Designing an antibody Fv against a Chromobacterium DUF4115 domain-containing protein

Target sequence, possibly a single domain of the protein: MDIGEGSAQILVKRDAGMVGSACDTRIYVNGKLRALLGAGEVVRLRSNPGSVVIGAEPNGAFCGGNLKEVAGVAGAEQEARFRVLIDQSASMSVVQTATD

Starting Fv: VH: QITLKESGPTLVKPTQTLTLTCSFSGFSLTTTGVDVGWIRQPPGKALEWLALINYNDGKLHTTSLKTRLTISKDTSKNQVVLTMTNMDPVDTATYYCARDYDTLDESDDDKNIWGQGTTVTVSS VL: ELVLTQPPSVSAAPGQKVTISCSGSSSKVEDSKFSWYQQLPGTAPKLLIYDDNKRDSGIPDRFSGSKSGTSATLGITGLQTGDEADYYCGTKDKSGQEVVFGGGTELTVL

Structure prediction before any mutation:
Amino acid sequence: MDIGEGSAQILVKRDAGMVGSACDTRIYVNGKLRALLGAGEVVRLRSNPGSVVIGAEPNGAFCGGNLKEVAGVAGAEQEARFRVLIDQSASMSVVQTATD
Amino acid sequence: QITLKESGPTLVKPTQTLTLTCSFSGFSLTTTGVDVGWIRQPPGKALEWLALINYNDGKLHTTSLKTRLTISKDTSKNQVVLTMTNMDPVDTATYYCARDYDTLDESDDDKNIWGQGTTVTVSS
Amino acid sequence: ELVLTQPPSVSAAPGQKVTISCSGSSSKVEDSKFSWYQQLPGTAPKLLIYDDNKRDSGIPDRFSGSKSGTSATLGITGLQTGDEADYYCGTKDKSGQEVVFGGGTELTVL
């Protein structure tokens, strides 16, 4: 996976829950695939500072679900943090957070 | 060449615990996107999925049997183990293990490979 | 609970075309990806179609898949006697919570 370039740091964490744990999540930064995340995994990515769109989509030939996106801001001085959430109904979302 | 082979007892008595081992070669359960699962098929009946375990120790179990099933892996031995407690004659079936590979590269061969199966009879 | 319903049997003559349907019991399946498996007598299942309409490696293009809403269809053209088998649809549900197979369809080539 391509971690990306730029001075802004982005952290994306996927919840460790059992729902959906058999399928990885594709992580996009500004529409470009950068990582695959399993349940409970974390990745650190790079981008240019400023506005950013983080996308999350179930990965694989056998795993369904739709792309979800969130707009956020990535700064050069402080890591921008995002979380992939999968609820008990297997609905996936991605949000920017203040914590891991 | 990817292969999977099921092993374990062929005859089990009611109430006993069944332990089946899936031994595989040609891939690693440390590879992102890989899972190994268990499926059974009673004689003359449909396939029934049981459980799976993936590269990141993610596990799923069929809801109806969740309290009876335990799945684990030993990646250094290329093995996945299924344990099913409190066996009953209705659990008589051929048990298969199978590997799925959820890759982004559609040119990859072998998205799904099954073992030959092992027949387990539950009888007094 | 998601159930995938298939006709119990279908038949056609060599050289003909058949379709096998797979109907999901829940709208959840609209976001799922269907797969199709062939099980020849006395053998383990073999993947034919994944991701609704993509053939696995080595599968002839006379096998095809499609999806509409909550239903999937396997198409087989140019039937051969070697196609006599049981056919199963399957899906991991949305985000991989559960793996479900259909009840299977017995294809007879007359």

The site includes two target loops, around Ala22 and Phe62, and neighboring strands carrying Arg26, Leu33, Leu36 and Glu41. At the start, both antibody chains pack around Phe62, while CDR-H2 meets Ser21, Asp24 and Glu41. Binder residues are marked VH or VL, and unmarked residues belong to the target. Numbering is sequential along each chain.

All structures and binding outcomes here are computed, and none has been measured. Each mutant is made from, and compared with, the best design so far, called the parent.

1. If we introduce VH p.Asp102Asn, should we expect the binder to improve? No, expect a decline. In the parent's CDR-H3, VH Asp102 hydrogen-bonds to the backbone of Ala61 and Phe62, rests against Gly60 and bonds to Asn59 through its own backbone. The mutant cannot be placed reliably on the target. In the starting pose, a charged carboxylate may hold this loop's backbone better than a neutral amide does.

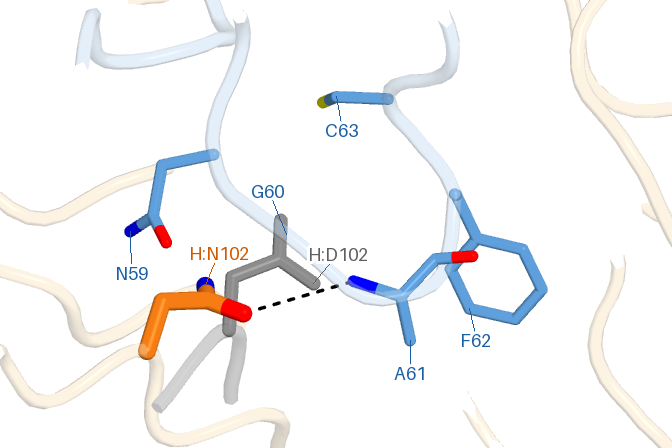
VH p.Asp102Asn beside target Asn59 to Cys63, with the old side chain gray, the new one orange and target residues blue. Throughout, dashed lines are the polar contacts of just the one model drawn; the description keeps to bonds found in a majority of the models.

2. Should I expect VH p.Asp100Val to boost binding? No, weaker binding is predicted. VH Asp100, also in CDR-H3, lies against Phe62. Valine might seem a natural partner for an aromatic ring, but the mutant's pose is uncertain, so the contacts leave the decline unexplained.

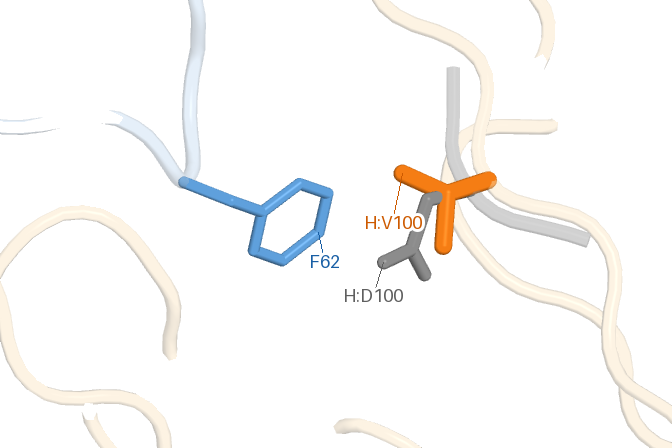
VH p.Asp100Val, laid onto the parent's pose, beside target Phe62.

3. Is the VH p.Lys111Met mutant predicted to bind worse than the parent? Yes, worse. VH Lys111 in CDR-H3 packs against Ala61 and Phe62. Methionine keeps a long, flexible chain but removes the charge, which may therefore matter here. There is no dependable mutant pose to check that idea against.

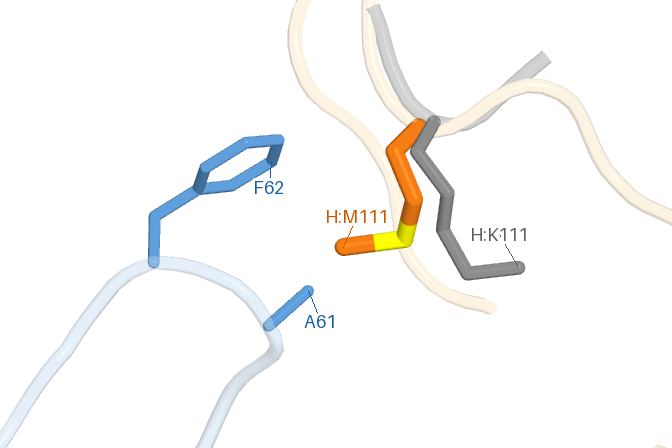
VH p.Lys111Met, laid onto the parent's pose, beside target Ala61 and Phe62.

4. Is the Fv a worse binder after VH p.Asp35Lys? No, it is predicted to bind far better, and it becomes the parent. The CDR-H1 aspartate only grazes Ala22, whereas lysine forms a salt bridge with Asp24, hydrogen-bonds to the Asn59 backbone and packs against Cys63. A long, positive side chain probably suits this spot because it reaches both the target's acid and a backbone carbonyl. The pose also shifts: VH Ile39 and VH Leu52 meet Phe62, and VH Asn54 bonds to the Ala22 backbone. VH Tyr55 lets go of Asp24, and VH Asp102 loses its bond to Asn59.

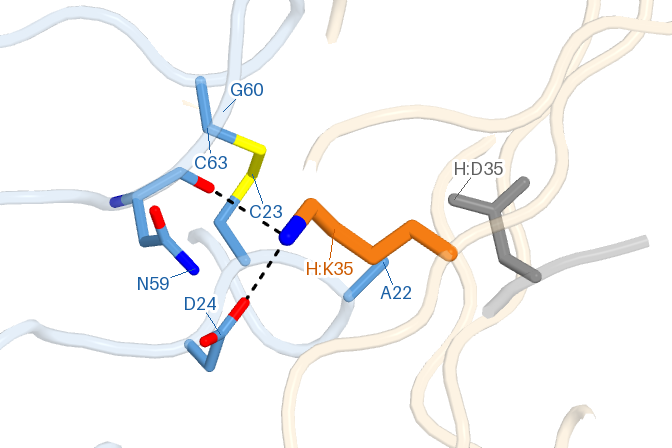
VH p.Asp35Lys among target Ala22, Asp24, Asn59 and Cys63.

5. True or false: VH p.Asp102Asn would outperform this new parent? True, better binding is predicted, and the mutation is carried forward. In the shifted pose, VH Asp102 merely brushes Leu36 and Asn59. Asparagine packs against Asn59 and hydrogen-bonds to it, plausibly helped by an amide that can donate as well as accept. Elsewhere, VL Gln97 gains a bond to the Gly20 backbone and VH Asn112 leaves Ala61. The reversal from mutant 1 suggests that the aspartate becomes replaceable once it no longer holds the Ala61 and Phe62 backbone.

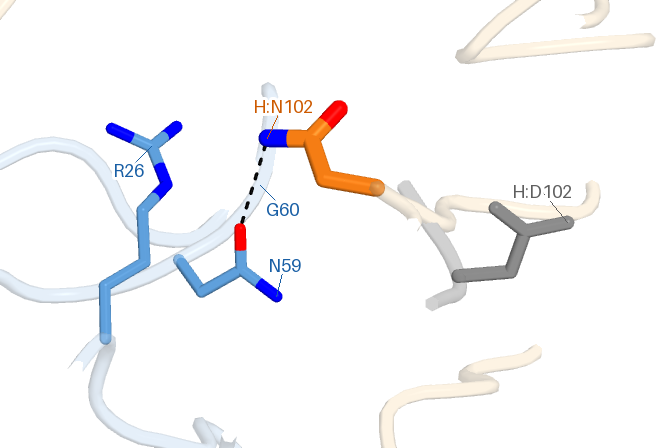
VH p.Asp102Asn near target Arg26, Asn59 and Gly60.

6. If we introduce VH p.Tyr55Leu + VH p.Leu104Phe, should we expect an improvement? No, expect a steep decline. VH Tyr55 hydrogen-bonds to the Gly38 backbone and to Glu41, against which it also packs. Leucine has no hydroxyl and keeps no lasting contact. VH Phe104 covers Leu33 through Leu36 as its predecessor does, but loses Met1. VH Asn56 also loses its bond to Ala39, while the VL Asp31 backbone gains one to Asn66. Lost polar contacts in CDR-H2 are a plausible cause, though neither mutation is tested alone.

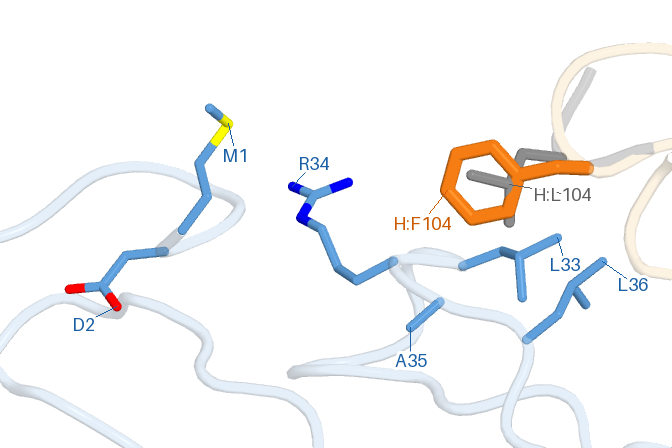
VH p.Leu104Phe beside target Met1, Asp2 and Leu33 to Leu36.

7. Should I expect VH p.Gly58Leu to boost binding? No, expect a large drop. This CDR-H2 glycine hardly reaches Ser21 and Ala22, while leucine packs against both and against Ala39. However, VH Asn54 and VH Lys59 lose their hydrogen bonds with Ser21, and VL Gln97 leaves Val19. The added bulk probably disturbs a close fit against this target loop.

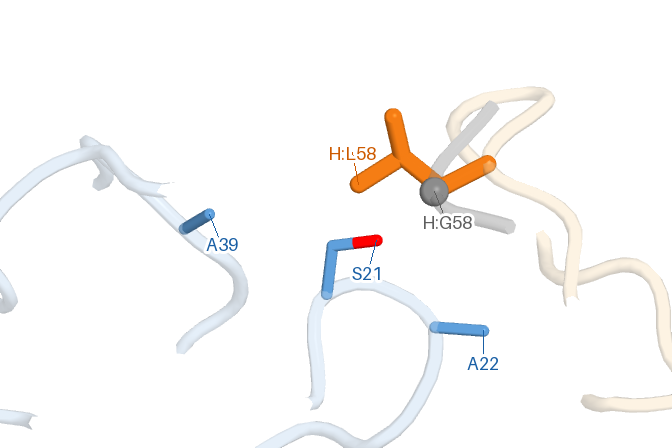
VH p.Gly58Leu beside target Ser21, Ala22 and Ala39.

8. Is the VH p.Lys35Asp + VL p.Ser32Ile mutant worse at binding than the parent? Yes, it is predicted to be far worse. It removes the lysine that engages Asp24, Asn59 and Cys63, along with a CDR-L1 serine that only skims Gly64 to Asn66. No trustworthy pose emerges. Given mutant 4, losing the lysine is the likely cause, but the isoleucine may contribute.

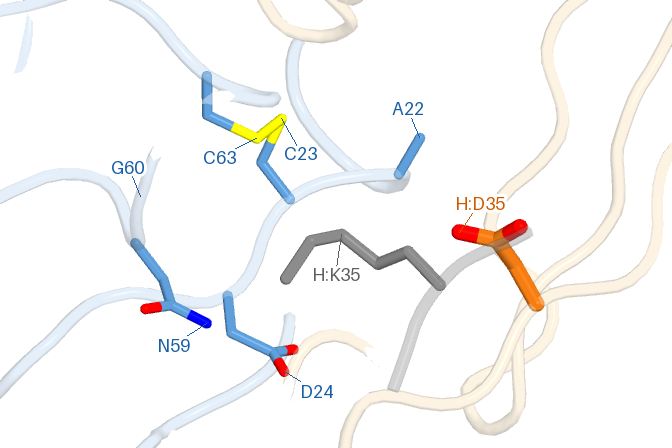
VH p.Lys35Asp among target Ala22, Asp24, Asn59 and Cys63.

9. Is the Fv a worse binder after VH p.Asn56Thr? No, predicted binding is about the same, and the parent stays. Threonine trades the asparagine's hydrogen bond to the Ala39 backbone for packing against Glu41. VH Tyr55 regains contact with Asp24, while VL Lys92 leaves Cys63 and VL Gln97 loses its Gly20 bond. The gains and losses appear to balance.

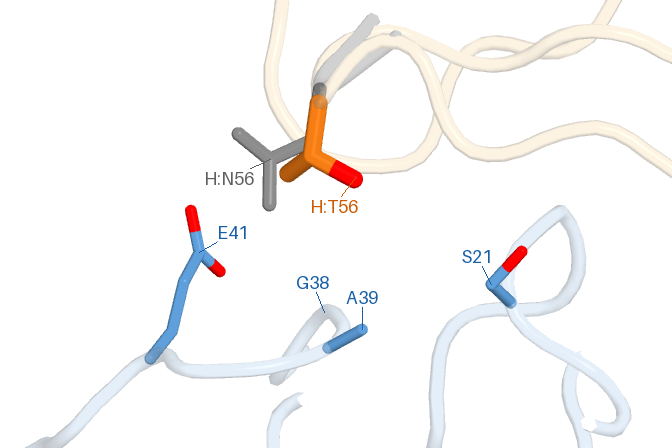
VH p.Asn56Thr near target Ser21, Gly38, Ala39 and Glu41.

10. True or false: VL p.Asp51Glu would outperform the parent? False, it is predicted to underperform. VL Asp51 in CDR-L2 forms a salt bridge with Arg26 while sitting near the like-charged Glu57. Glutamate loses the bridge but stays near Glu57. Its extra methylene seems to carry the charge away from its partner without relieving the repulsion.

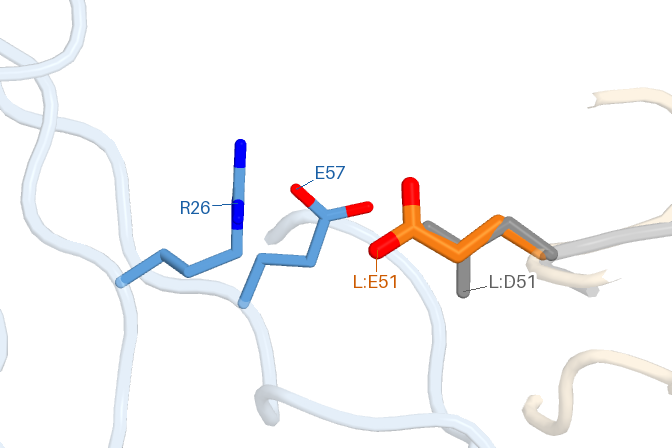
VL p.Asp51Glu near target Arg26 and Glu57.

11. If we introduce VH p.Leu52Tyr, should we expect the binder to improve? No, expect much weaker binding. VH Leu52 touches both Ala22 and Phe62, but tyrosine keeps only Phe62. Around that ring, VL Phe101 gains contact and VH Ala98 loses it, and VL Gln97 also loses its Gly20 bond. The larger, more polar side chain may upset the packing between the two target loops.

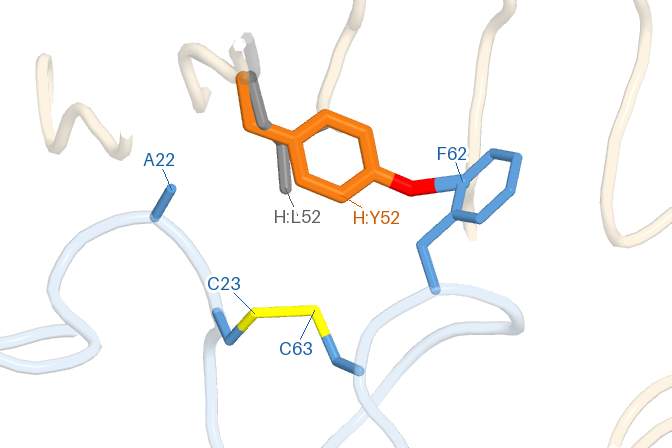
VH p.Leu52Tyr among target Ala22, Cys23, Phe62 and Cys63.

12. Should I expect VL p.Lys92Phe + VL p.Lys94Trp to boost binding? Yes, a boost is predicted, and this CDR-L3 mutant becomes the parent. VL Phe92 keeps the lysine's contact with Cys63 and adds Cys23. VL Trp94 exchanges contact with Ala90 for packing against Pro58 and a hydrogen bond to the Gly64 backbone. The VH Asn102 backbone now bonds to Asn59 and VH Asn112 returns to Ala61, while VH Ile39 leaves Phe62 and VH Leu60 leaves Gly20. Hydrophobic side chains plausibly suit this cysteine and proline surface better than lysines do, but neither mutation can be credited alone.

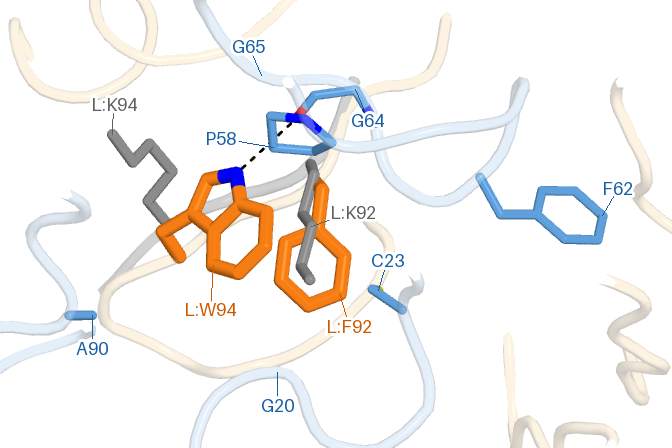
VL p.Lys92Phe + VL p.Lys94Trp near target Cys23, Pro58, Gly64 and Ala90.

13. Is the VL p.Asp31Gln mutant predicted to bind worse than the parent? No, they are comparable, and the parent is kept. VL Asp31 in CDR-L1 makes a backbone-to-backbone hydrogen bond with Asn66, whereas glutamine makes only glancing contact with Gly65 and Asn66. That bond seems to contribute little.

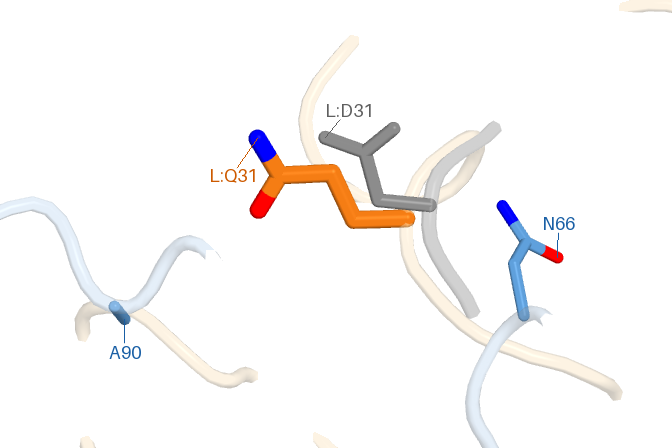
VL p.Asp31Gln near target Asn66 and Ala90.

14. Is the Fv a worse binder after VH p.Leu60Val? No, modelled binding is about the same, so the parent stands. Both side chains pack against Ala22, suggesting that the smaller one suffices. VL Ser35 gains packing with Ala61 and VL Trp94 with Cys23, while the backbones of VH Lys59 and VH Asn102 lose their bonds to Ser21 and Asn59, respectively.

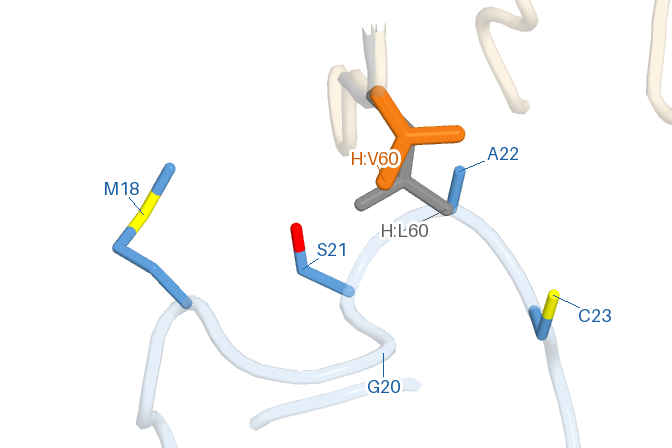
VH p.Leu60Val beside target Met18 and Gly20 to Cys23.

15. True or false: VH p.Lys59Leu would outperform the parent? False, a tie is predicted, and the lysine stays. Either residue hydrogen-bonds to Ser21 through its own backbone, which probably explains why swapping the side chain matters so little.

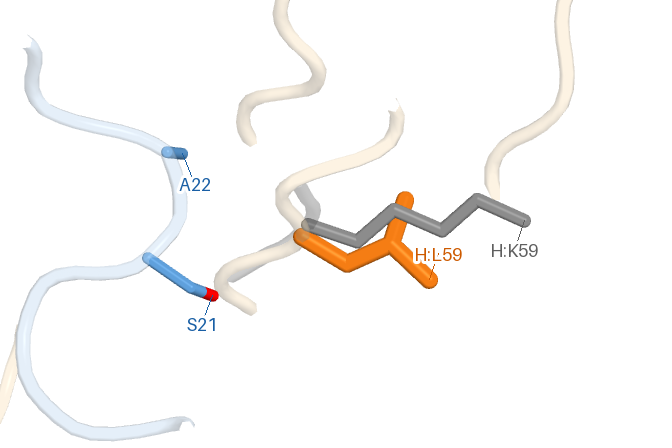
VH p.Lys59Leu beside target Ser21 and Ala22.

16. If we introduce VH p.Gly33Tyr + VH p.Asn54Thr, should we expect an improvement? No, expect a decline. VH Gly33 scarcely meets Asp24 and Leu36. Tyrosine packs against both, plus Leu37 and Glu41, and hydrogen-bonds to Glu41 and the Leu36 backbone. VH Thr54 still touches Ala22 but lacks the asparagine's bonds to the Ser21 and Ala22 backbone. VH Thr32 also leaves Leu36, VH Leu52 leaves Ala22 and VH Tyr55 loses its Gly38 bond. These losses may outweigh the new contacts, though the two mutations' effects cannot be separated.

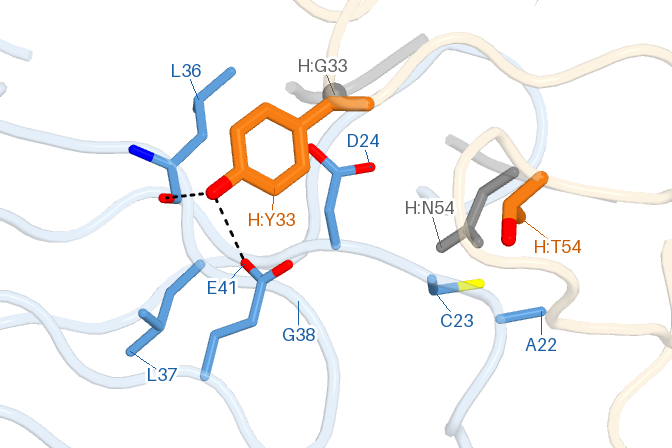
VH p.Gly33Tyr + VH p.Asn54Thr near target Ala22, Asp24, Leu36, Leu37 and Glu41.

17. Should I expect VL p.Phe92Leu to boost binding? No, expect no real change, and the parent is retained. Leucine keeps contact with Cys63 but loses Cys23. VL Lys33 takes over from VL Ser32 in bonding to the Gly64 backbone, and VL Ser35 gains packing with Ala61. An aromatic ring therefore seems unnecessary at VL position 92.

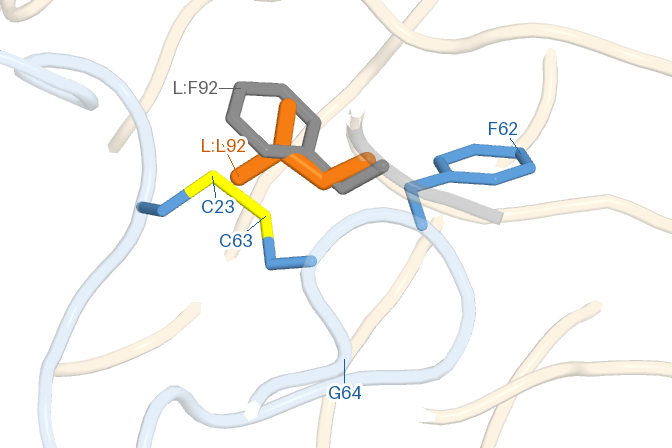
VL p.Phe92Leu beside target Cys23 and Phe62 to Gly64.

The best design overall is mutant 12, which carries VH p.Asp35Lys + VH p.Asp102Asn + VL p.Lys92Phe + VL p.Lys94Trp. It is predicted to bind far better than the starting Fv, and its interface is modelled with confidence.

Final Fv: VH: QITLKESGPTLVKPTQTLTLTCSFSGFSLTTTGVKVGWIRQPPGKALEWLALINYNDGKLHTTSLKTRLTISKDTSKNQVVLTMTNMDPVDTATYYCARDYNTLDESDDDKNIWGQGTTVTVSS VL: ELVLTQPPSVSAAPGQKVTISCSGSSSKVEDSKFSWYQQLPGTAPKLLIYDDNKRDSGIPDRFSGSKSGTSATLGITGLQTGDEADYYCGTFDWSGQEVVFGGGTELTVL

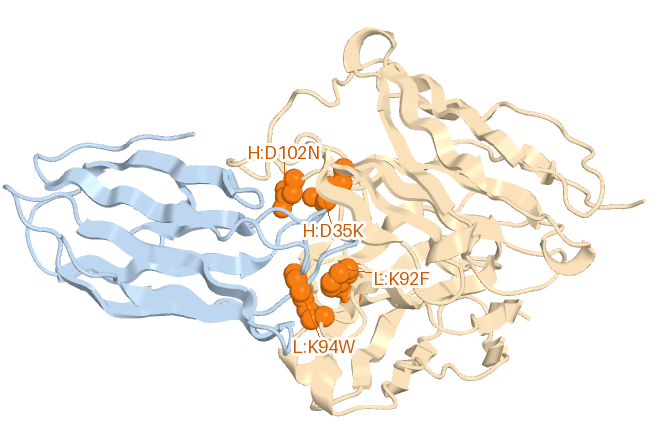
The whole final complex, with the target pale blue, the binder pale orange and side chains that differ from the start as orange spheres.

What does this target want from a binder? Above all, the predictions favor lysine at VH 35, a long, positive side chain that reaches Asp24 and the Asn59 backbone. In the resulting pose, they favor a neutral amide at VH 102 for Asn59 and a short acid at VL 51 for Arg26. They also favor a hydrophobic pair in CDR-L3: phenylalanine or leucine at VL 92 against Cys63, together with tryptophan at VL 94 against Pro58.

In the favored model, Phe62 is surrounded by VH Leu52, VH Ala98, VH Asp100, VH Trp114, VL Tyr37 and VL Val99, while VH Leu104 covers the strand from Leu33 to Leu36. The hydrogen-bonding side chains of VH Asn54 and VH Tyr55 look worth keeping, although each is changed only alongside another mutation.

The predictions disfavor added bulk at VH 52 and VH 58, an aspartate at VH 35 and a longer acid at VL 51. Valine at VH 100 and methionine at VH 111 also fare worse, at least in the starting design. VH 56, VH 59, VH 60 and VL 31 tolerate the substitutions tried, with no predicted gain.